# Side-chain changes in a minibinder against DNA polymerase V

Target, the autoproteolytic subunit of bacterial translesion DNA polymerase V: MSKKLTVTHIVSYDEGTEQKFPMYGNKLSAGFPSPADDFLDKKIDLNEHLIKHPAATFFIRVEGDSMIHAGIFSGDTLIVDRSLQAANGKVVVAVLNGEFLVKRLKKIRNKIFLEAENPKYDPIEITESTPFEIWGVVTTVIHPL

Starting binder, 63 residues: MKKIKLKPSEKKRLRQFNRKMTDLMAEWLDLSPGDIEEKKKLMIKLRENRKEEAEFKIKVANR

Co-folded model of the target and the binder:
Amino acid sequence: MSKKLTVTHIVSYDEGTEQKFPMYGNKLSAGFPSPADDFLDKKIDLNEHLIKHPAATFFIRVEGDSMIHAGIFSGDTLIVDRSLQAANGKVVVAVLNGEFLVKRLKKIRNKIFLEAENPKYDPIEITESTPFEIWGVVTTVIHPL
Amino acid sequence: MKKIKLKPSEKKRLRQFNRKMTDLMAEWLDLSPGDIEEKKKLMIKLRENRKEEAEFKIKVANR
Repeated sequence: MSKKLTVTHIVSYDEGTEQKFPMYGNKLSAGFPSPADDFLDKKIDLNEHLIKHPAATFFIRVEGDSMIHAGIFSGDTLIVDRSLQAANGKVVVAVLNGEFLVKRLKKIRNKIFLEAENPKYDPIEITESTPFEIWGVVTTVIHPL
Repeated sequence: MKKIKLKPSEKKRLRQFNRKMTDLMAEWLDLSPGDIEEKKKLMIKLRENRKEEAEFKIKVANR
């Protein structure tokens, strides 16, 4: 049973305390752990790494299968940045005919298409008569295992 | 498009637009599929918030 990708939850990003964690890039051979001081040369704060524009970022939870070939599955959380320009090939959150949807944006000459990443769904051409708004660019998929 | 260095008050205002948008979208998501009139009302509020934000961004860019 095919189901369009729908948004089930949304929350804005709230800035918190910076938290940096060690990022280890070790080259372990089989059977030999290697202590290396360079493990402590790089740190990562996931908020800093993933969230480029905090005042324009929000998170959505999605359900459905229309974007599975983009690696977006039911139950995933998406990071959406409202400040980014929606270039050709970006995955976007858009409003079409008063409904929110997640699609890949295709711009071909003067034509705009919203495409699912699932062959079960047909592309949607956006014409001047079609109410259409881009509400943000999806930058990251968080997929729980 | 070039990024403009934002004053602290401008960052706060942008956060307020973002929070209002997500609050309104959360209300929209809580409605049942049959709540068509309430969904339309919320979409109007969402678009008004977005329009106010766009006007604010233009003012910041032109200062």

Two binder helices lay across a site formed mostly of strands. It included the target's nonpolar Ile10, Phe58, Val95, Phe100 and Trp135 and its charged Glu15, Arg82, Glu99 and Glu133. All structures and binding effects were computed, and none was measured experimentally. Each design was made from, and compared with, the best so far, called the parent.

## Leu46Glu and Arg47Lys

With Leu46Glu and Arg47Lys, the binder was predicted to grip the target far more loosely than its parent. No reliable complex emerged. On helix 2, Leu46 had rested against target Trp135, and Arg47 had formed a salt bridge with target Glu133. Lysine kept the positive charge, so placing a carboxylate against an aromatic ring was the likelier fault.

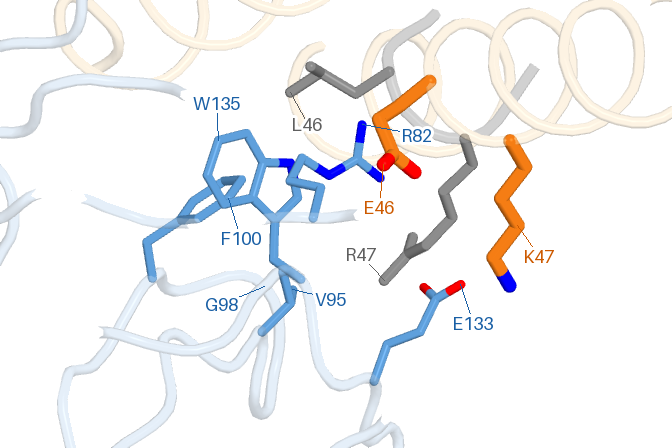
Leu46Glu and Arg47Lys near target Glu133 and Trp135, with old side chains gray, new ones orange and target residues blue. Each close-up shows one of several predicted models, with close polar atoms joined by dashes; the description keeps to bonds found in a majority of the models.

## Asn18Leu and Met21Tyr

Asn18Leu and Met21Tyr made a much poorer predicted binder, with no dependable pose. On helix 1, Asn18 had hydrogen-bonded to the target's Arg82 and Thr57 backbone, which a leucine side chain cannot do. Met21 had fitted against target Phe58, Arg82 and Trp135, where a rigid ring may have been too bulky.

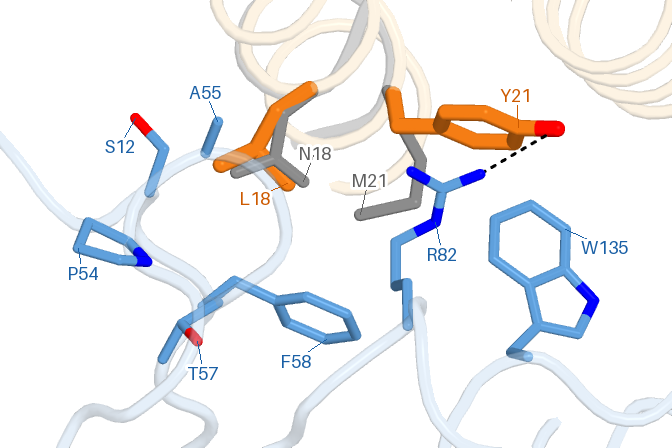
Asn18Leu and Met21Tyr near target Thr57, Phe58, Arg82 and Trp135.

## Trp28Tyr and Arg50Leu

After Trp28Tyr and Arg50Leu, the model showed a large loss in affinity and could not place the binder with confidence. Trp28, on helix 1, had covered target Glu99 and Phe100. Arg50, on helix 2, had lain against target Trp135 and hydrogen-bonded to the target's Ile134 backbone. Leucine offered neither that bond nor a positive charge, though either change could have been responsible.

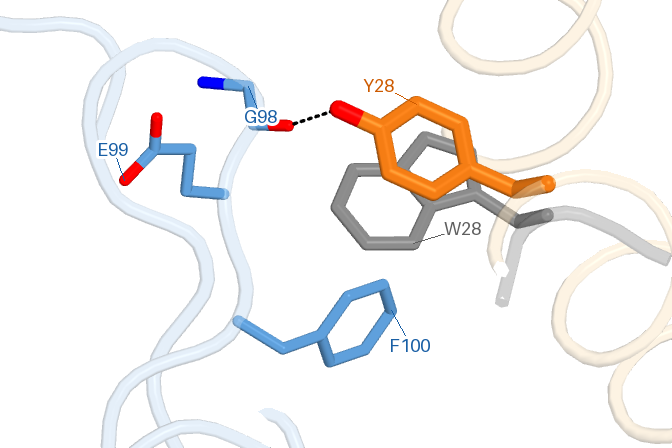
Trp28Tyr beside target Gly98, Glu99 and Phe100.

## Asn18Tyr and Met25Tyr

Asn18Tyr and Met25Tyr were expected to loosen the grip greatly, and the pose became uncertain. Asn18 had nestled against target Ala55 and Ala56, and Met25, further along helix 1, against target Ile10 and Phe100. Two large rings may have held the helix away from the surface.

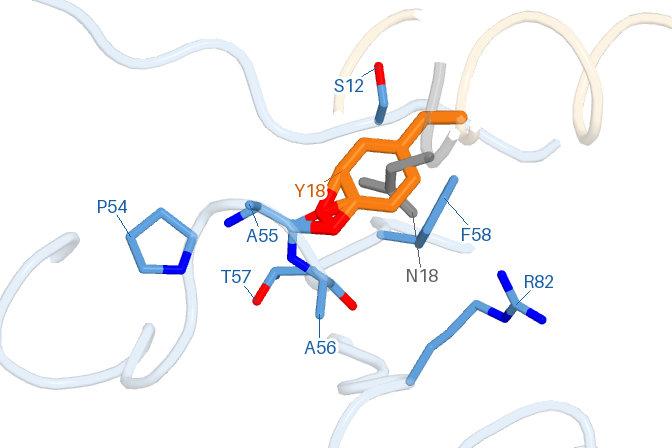
Asn18Tyr near target Ala55, Ala56, Thr57 and Arg82.

## Arg15Phe and Leu29Ile

Arg15Phe and Leu29Ile made a better predicted binder, which became the parent. Arg15 had touched only target Ala55, whereas the phenylalanine also reached target Tyr13, Glu15 and Pro54. At the other end of helix 1, Ile29 kept leucine's contacts with target Val7 and Ile10 and exchanged target His9 for Thr8. The ring's broader packing plausibly explained the gain, but neither change was tested alone.

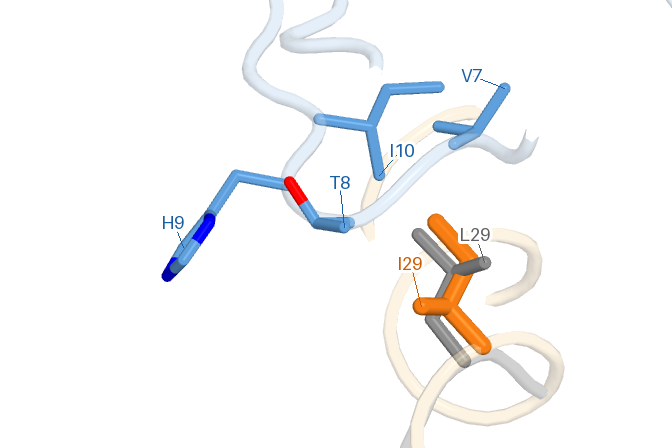
Leu29Ile beside target Val7, Thr8, His9 and Ile10.

## Thr22Ile and Trp28Phe

Thr22Ile and Trp28Phe brought a steep loss in computed affinity, with no trustworthy pose. In this parent, Thr22 on helix 1 met target Ile10, Val11, Ser12 and Phe58, hydrogen-bonding to the Ser12 backbone. Isoleucine added bulk and removed the hydroxyl, while phenylalanine offered less surface than Trp28 to target Gly98, Glu99 and Phe100. Their effects could not be separated.

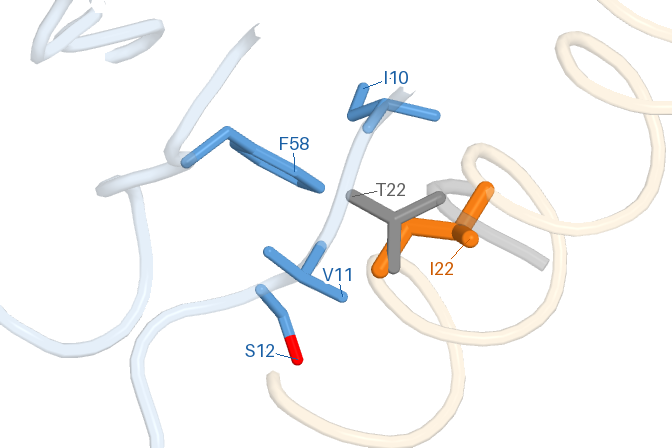
Thr22Ile among target Ile10, Val11, Ser12 and Phe58.

## Lys39Glu and Leu46Glu

With Lys39Glu and Leu46Glu, the predicted grip was far looser and no convincing complex formed. Lys39, on helix 2, had paired with target Glu99, so the charge reversal probably turned attraction into repulsion. Leu46, which in this parent touched target Phe100 as well as Trp135, again gave way to a charge beside aromatic rings.

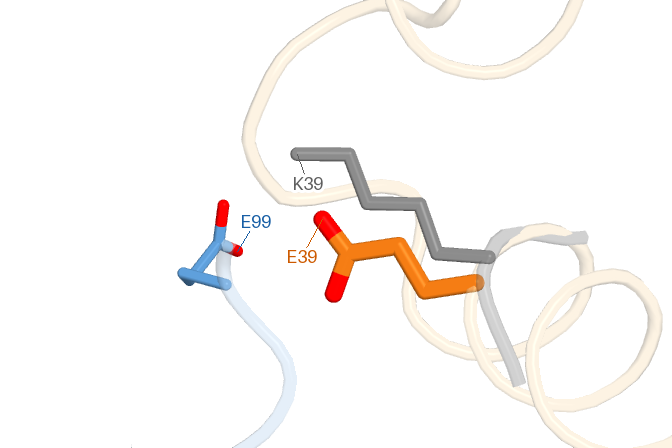
Lys39Glu beside target Glu99, with the variant laid onto the parent's pose.

## Trp28Leu and Arg50Lys

Trp28Leu and Arg50Lys gave a binder predicted to be roughly equivalent to the parent, which was retained. Leu28 kept only the contact with target Phe100. Lys50 still lay on target Trp135 but lacked arginine's salt bridge to target Glu133 and its bond to the target's Ile134 backbone. Elsewhere, binder Ile29 gained target His9, and binder Met43 lost target Phe100. The tolerance suggested that packing on the two rings mattered more than the lost polar contacts.

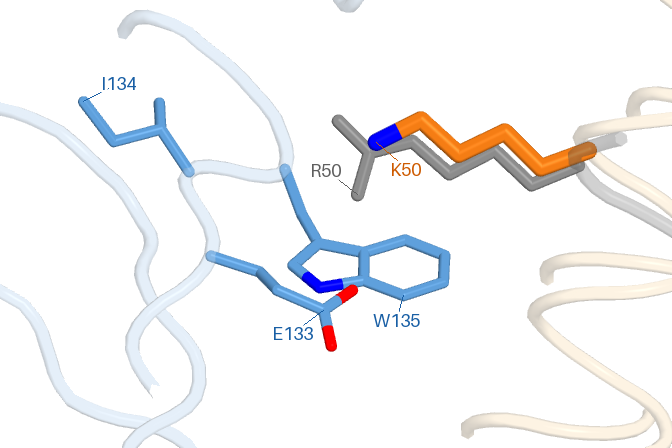
Arg50Lys beside target Glu133, Ile134 and Trp135.

## Met21Tyr and Lys39Ser

After Met21Tyr and Lys39Ser, modelled affinity fell and the binder adopted a different pose. Tyr21 left methionine's site for target Phe132 and Glu133, hydrogen-bonding to the target's Ile134 backbone. Ser39 had no bridge to target Glu99 and only grazed target Gln85. Tyrosine may have fitted the original site poorly, although the lost charge pair could also have contributed.

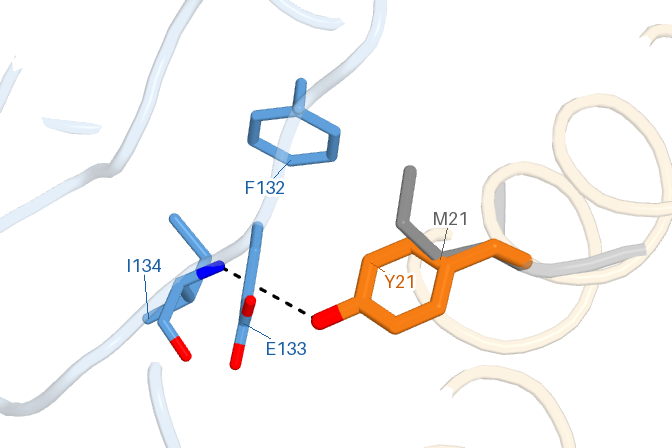
Met21Tyr near target Phe132, Glu133 and Ile134, with the old binder laid onto the new pose.

## Ile29Pro and Glu53Ala

Ile29Pro and Glu53Ala were predicted to weaken the grip severely, leaving the pose unresolved. Ile29 had packed against target Val7, Thr8 and Ile10, and proline, lacking a backbone NH, may have distorted helix 1. Alanine also removed the salt bridge from Glu53, on helix 2, to target Arg82.

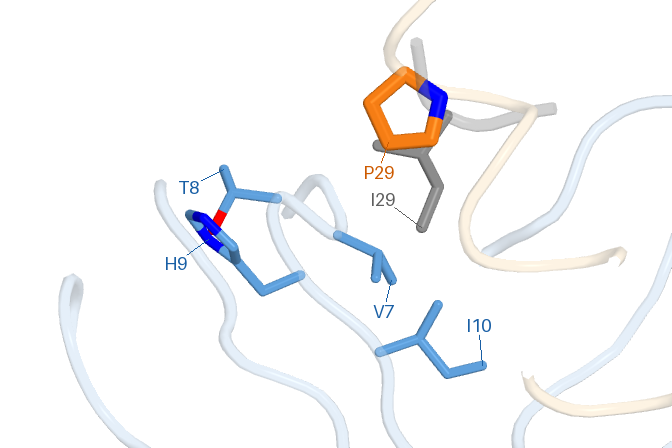
Ile29Pro near target Val7, Thr8, His9 and Ile10, with the variant laid onto the parent's pose.

## Leu14Ile and Glu53Gln

Leu14Ile and Glu53Gln made a far poorer binder in the model, again without a reliable pose. Leu14, on helix 1, had only brushed target Ala55. Glutamine kept the size of Glu53 but not its charge, hinting that pairing with target Arg82 mattered, though isoleucine's lower helix propensity may have played a part.

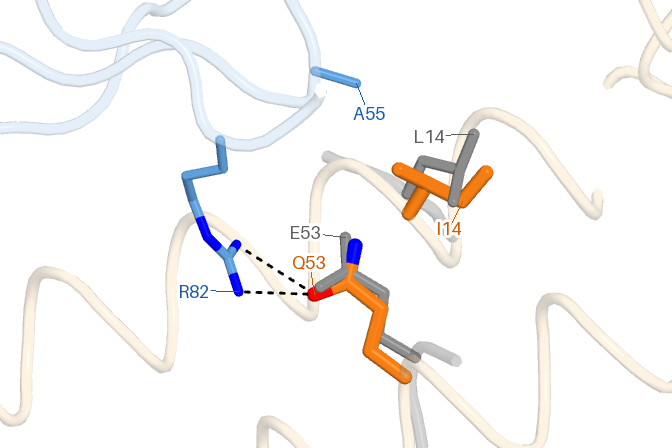
Glu53Gln and Leu14Ile with target Arg82 and Ala55.

## Thr22Ile and Leu46Met

Thr22Ile and Leu46Met caused a large loss in predicted affinity, and the binder found no settled position. Methionine preserved the nonpolar character of Leu46 against target Phe100 and Trp135, though not its branched shape. Since both designs with Ile22 fared badly, crowding near target Ile10 and Phe58 was a reasonable but unproven explanation.

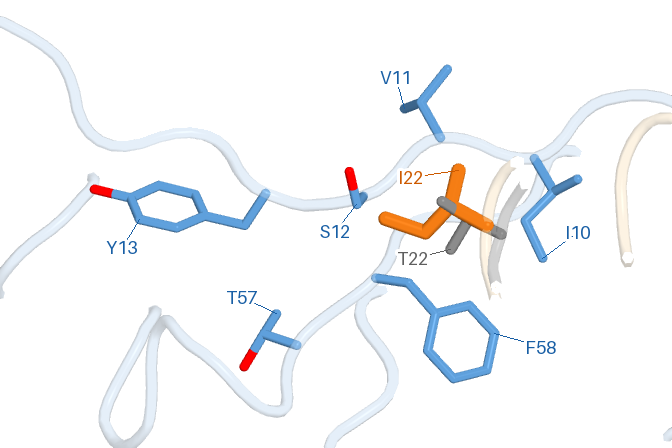
Thr22Ile near target Ile10, Ser12 and Phe58, with the variant laid onto the parent's pose.

## Lys11Arg and Trp28His

With Lys11Arg and Trp28His, the binder was expected to grip more tightly, and it became the new parent. Lys11, on helix 1, had made no lasting contact, whereas arginine formed a salt bridge with target Glu15. His28 still packed against target Glu99 and Phe100 and added a hydrogen bond to the target's Gly98 backbone. Binder Ile29 also gained packing on target His9, and binder Lys39 on target Glu99. Either new polar link could have helped.

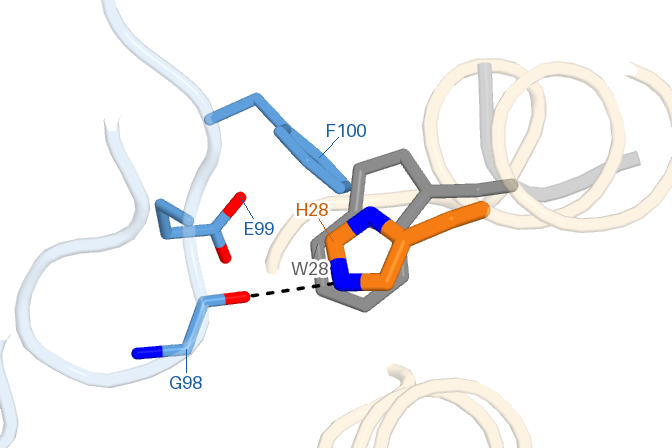
Trp28His beside target Gly98, Glu99 and Phe100.

## Thr22Val and Leu46Arg

Thr22Val and Leu46Arg made a much poorer predicted binder that could not be reliably docked. Valine nearly matched the shape of Thr22 against target Ile10 and Phe58. Arginine, however, put a long, charged side chain where Leu46 had met target Phe100 and Trp135, and seemed the more disruptive change.

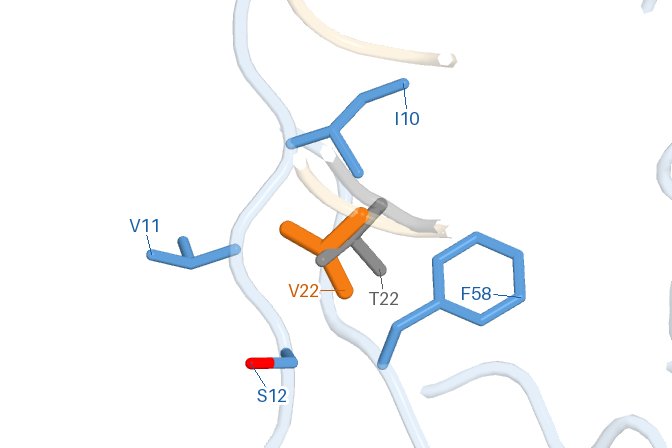
Thr22Val near target Ile10, Val11, Ser12 and Phe58, with the variant laid onto the parent's pose.

## Thr22Val and Lys51Ala

After Thr22Val and Lys51Ala, computed affinity was about level with that of the parent, which stayed in place. Val22 kept threonine's packing partners, although binder Ile29 lost target Thr8. Position 51, on helix 2, made no steady contact with either side chain. The hydroxyl at 22 thus appeared dispensable, which pointed to Leu46Arg as the cause of the preceding loss.

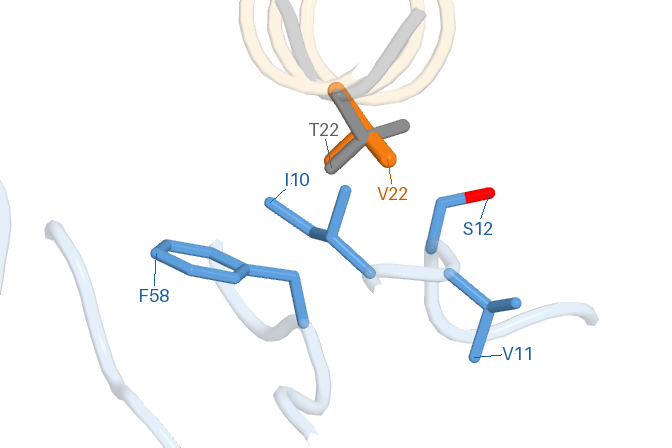
Thr22Val among target Ile10, Val11, Ser12 and Phe58.

## Ile44Thr and Arg50His

Ile44Thr and Arg50His loosened the predicted grip. Position 44, on helix 2, had no stable target contact before or after. His50 gave up arginine's contacts with target Glu133, Ile134 and Trp135 and barely reached target Arg82. Because lysine had been tolerated here, a long, positive side chain lying on the target's Trp135 seemed useful, although Thr44 might have unsettled the binder itself.

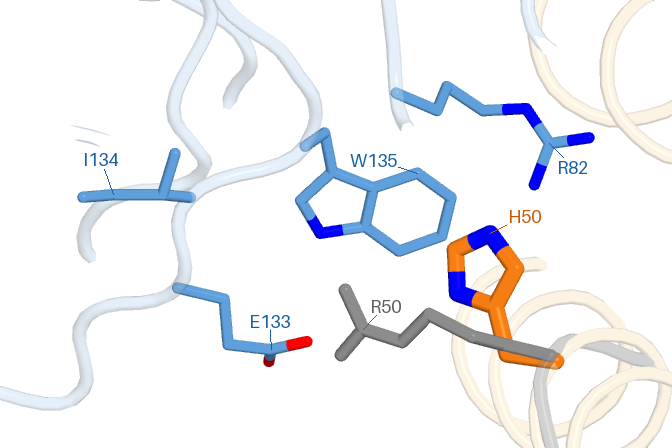
Arg50His near target Arg82, Glu133, Ile134 and Trp135.

## Leu14Val and Phe15Met

Leu14Val and Phe15Met made a far poorer binder by prediction. Val14 packed against target Ala55, which leucine had only brushed. Met15 kept target Glu15 and Ala55 but lost the ring's contacts with target Tyr13 and Pro54, and binder Asn18 lost target Ala56. This supported a role for the aromatic ring, though valine's poor helix propensity may have contributed.

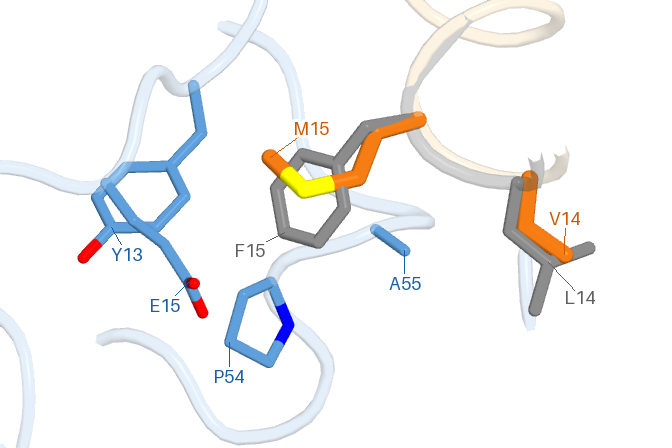
Phe15Met and Leu14Val near target Tyr13, Glu15, Pro54 and Ala55.

## The resulting binder

The best design carried Lys11Arg, Arg15Phe, Trp28His and Leu29Ile. It had a confidently modelled interface and was predicted to bind far better than the starting binder.

Its sequence: MKKIKLKPSERKRLFQFNRKMTDLMAEHIDLSPGDIEEKKKLMIKLRENRKEEAEFKIKVANR

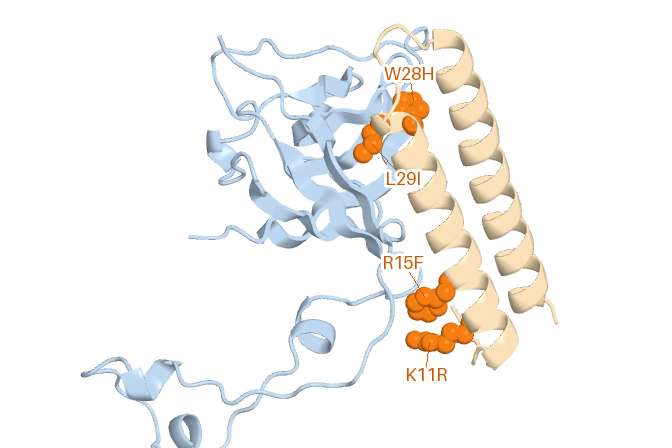
The whole final complex, with the target pale blue, the binder pale orange and side chains that differ from the start shown as orange spheres.

## What the predictions favored

The predictions favored a nonpolar core of binder Met21, Met25, Ile29, Met43 and Leu46 over target Ile10, Phe58, Val95, Phe100 and Trp135. Binder position 22 suited a small threonine or valine, and position 15 an aromatic ring against target Tyr13 and Pro54. At binder position 28, the best design had a histidine that both covered target Phe100 and bonded to the target's Gly98 backbone.

Around this core, the favored binder kept Asn18 and Glu53 facing target Arg82. It set Arg11 against target Glu15, Lys39 against target Glu99, and Arg47 and Arg50 against target Glu133, with lysine tolerated at 50.

Because changes came in pairs, the cautions were inferences. On the binder, the predictions argued against charge at 46, tyrosine at 18, 21 or 25, isoleucine at 22, proline at 29, a short side chain at 50, and loss of the complementary charges at 39 and 53.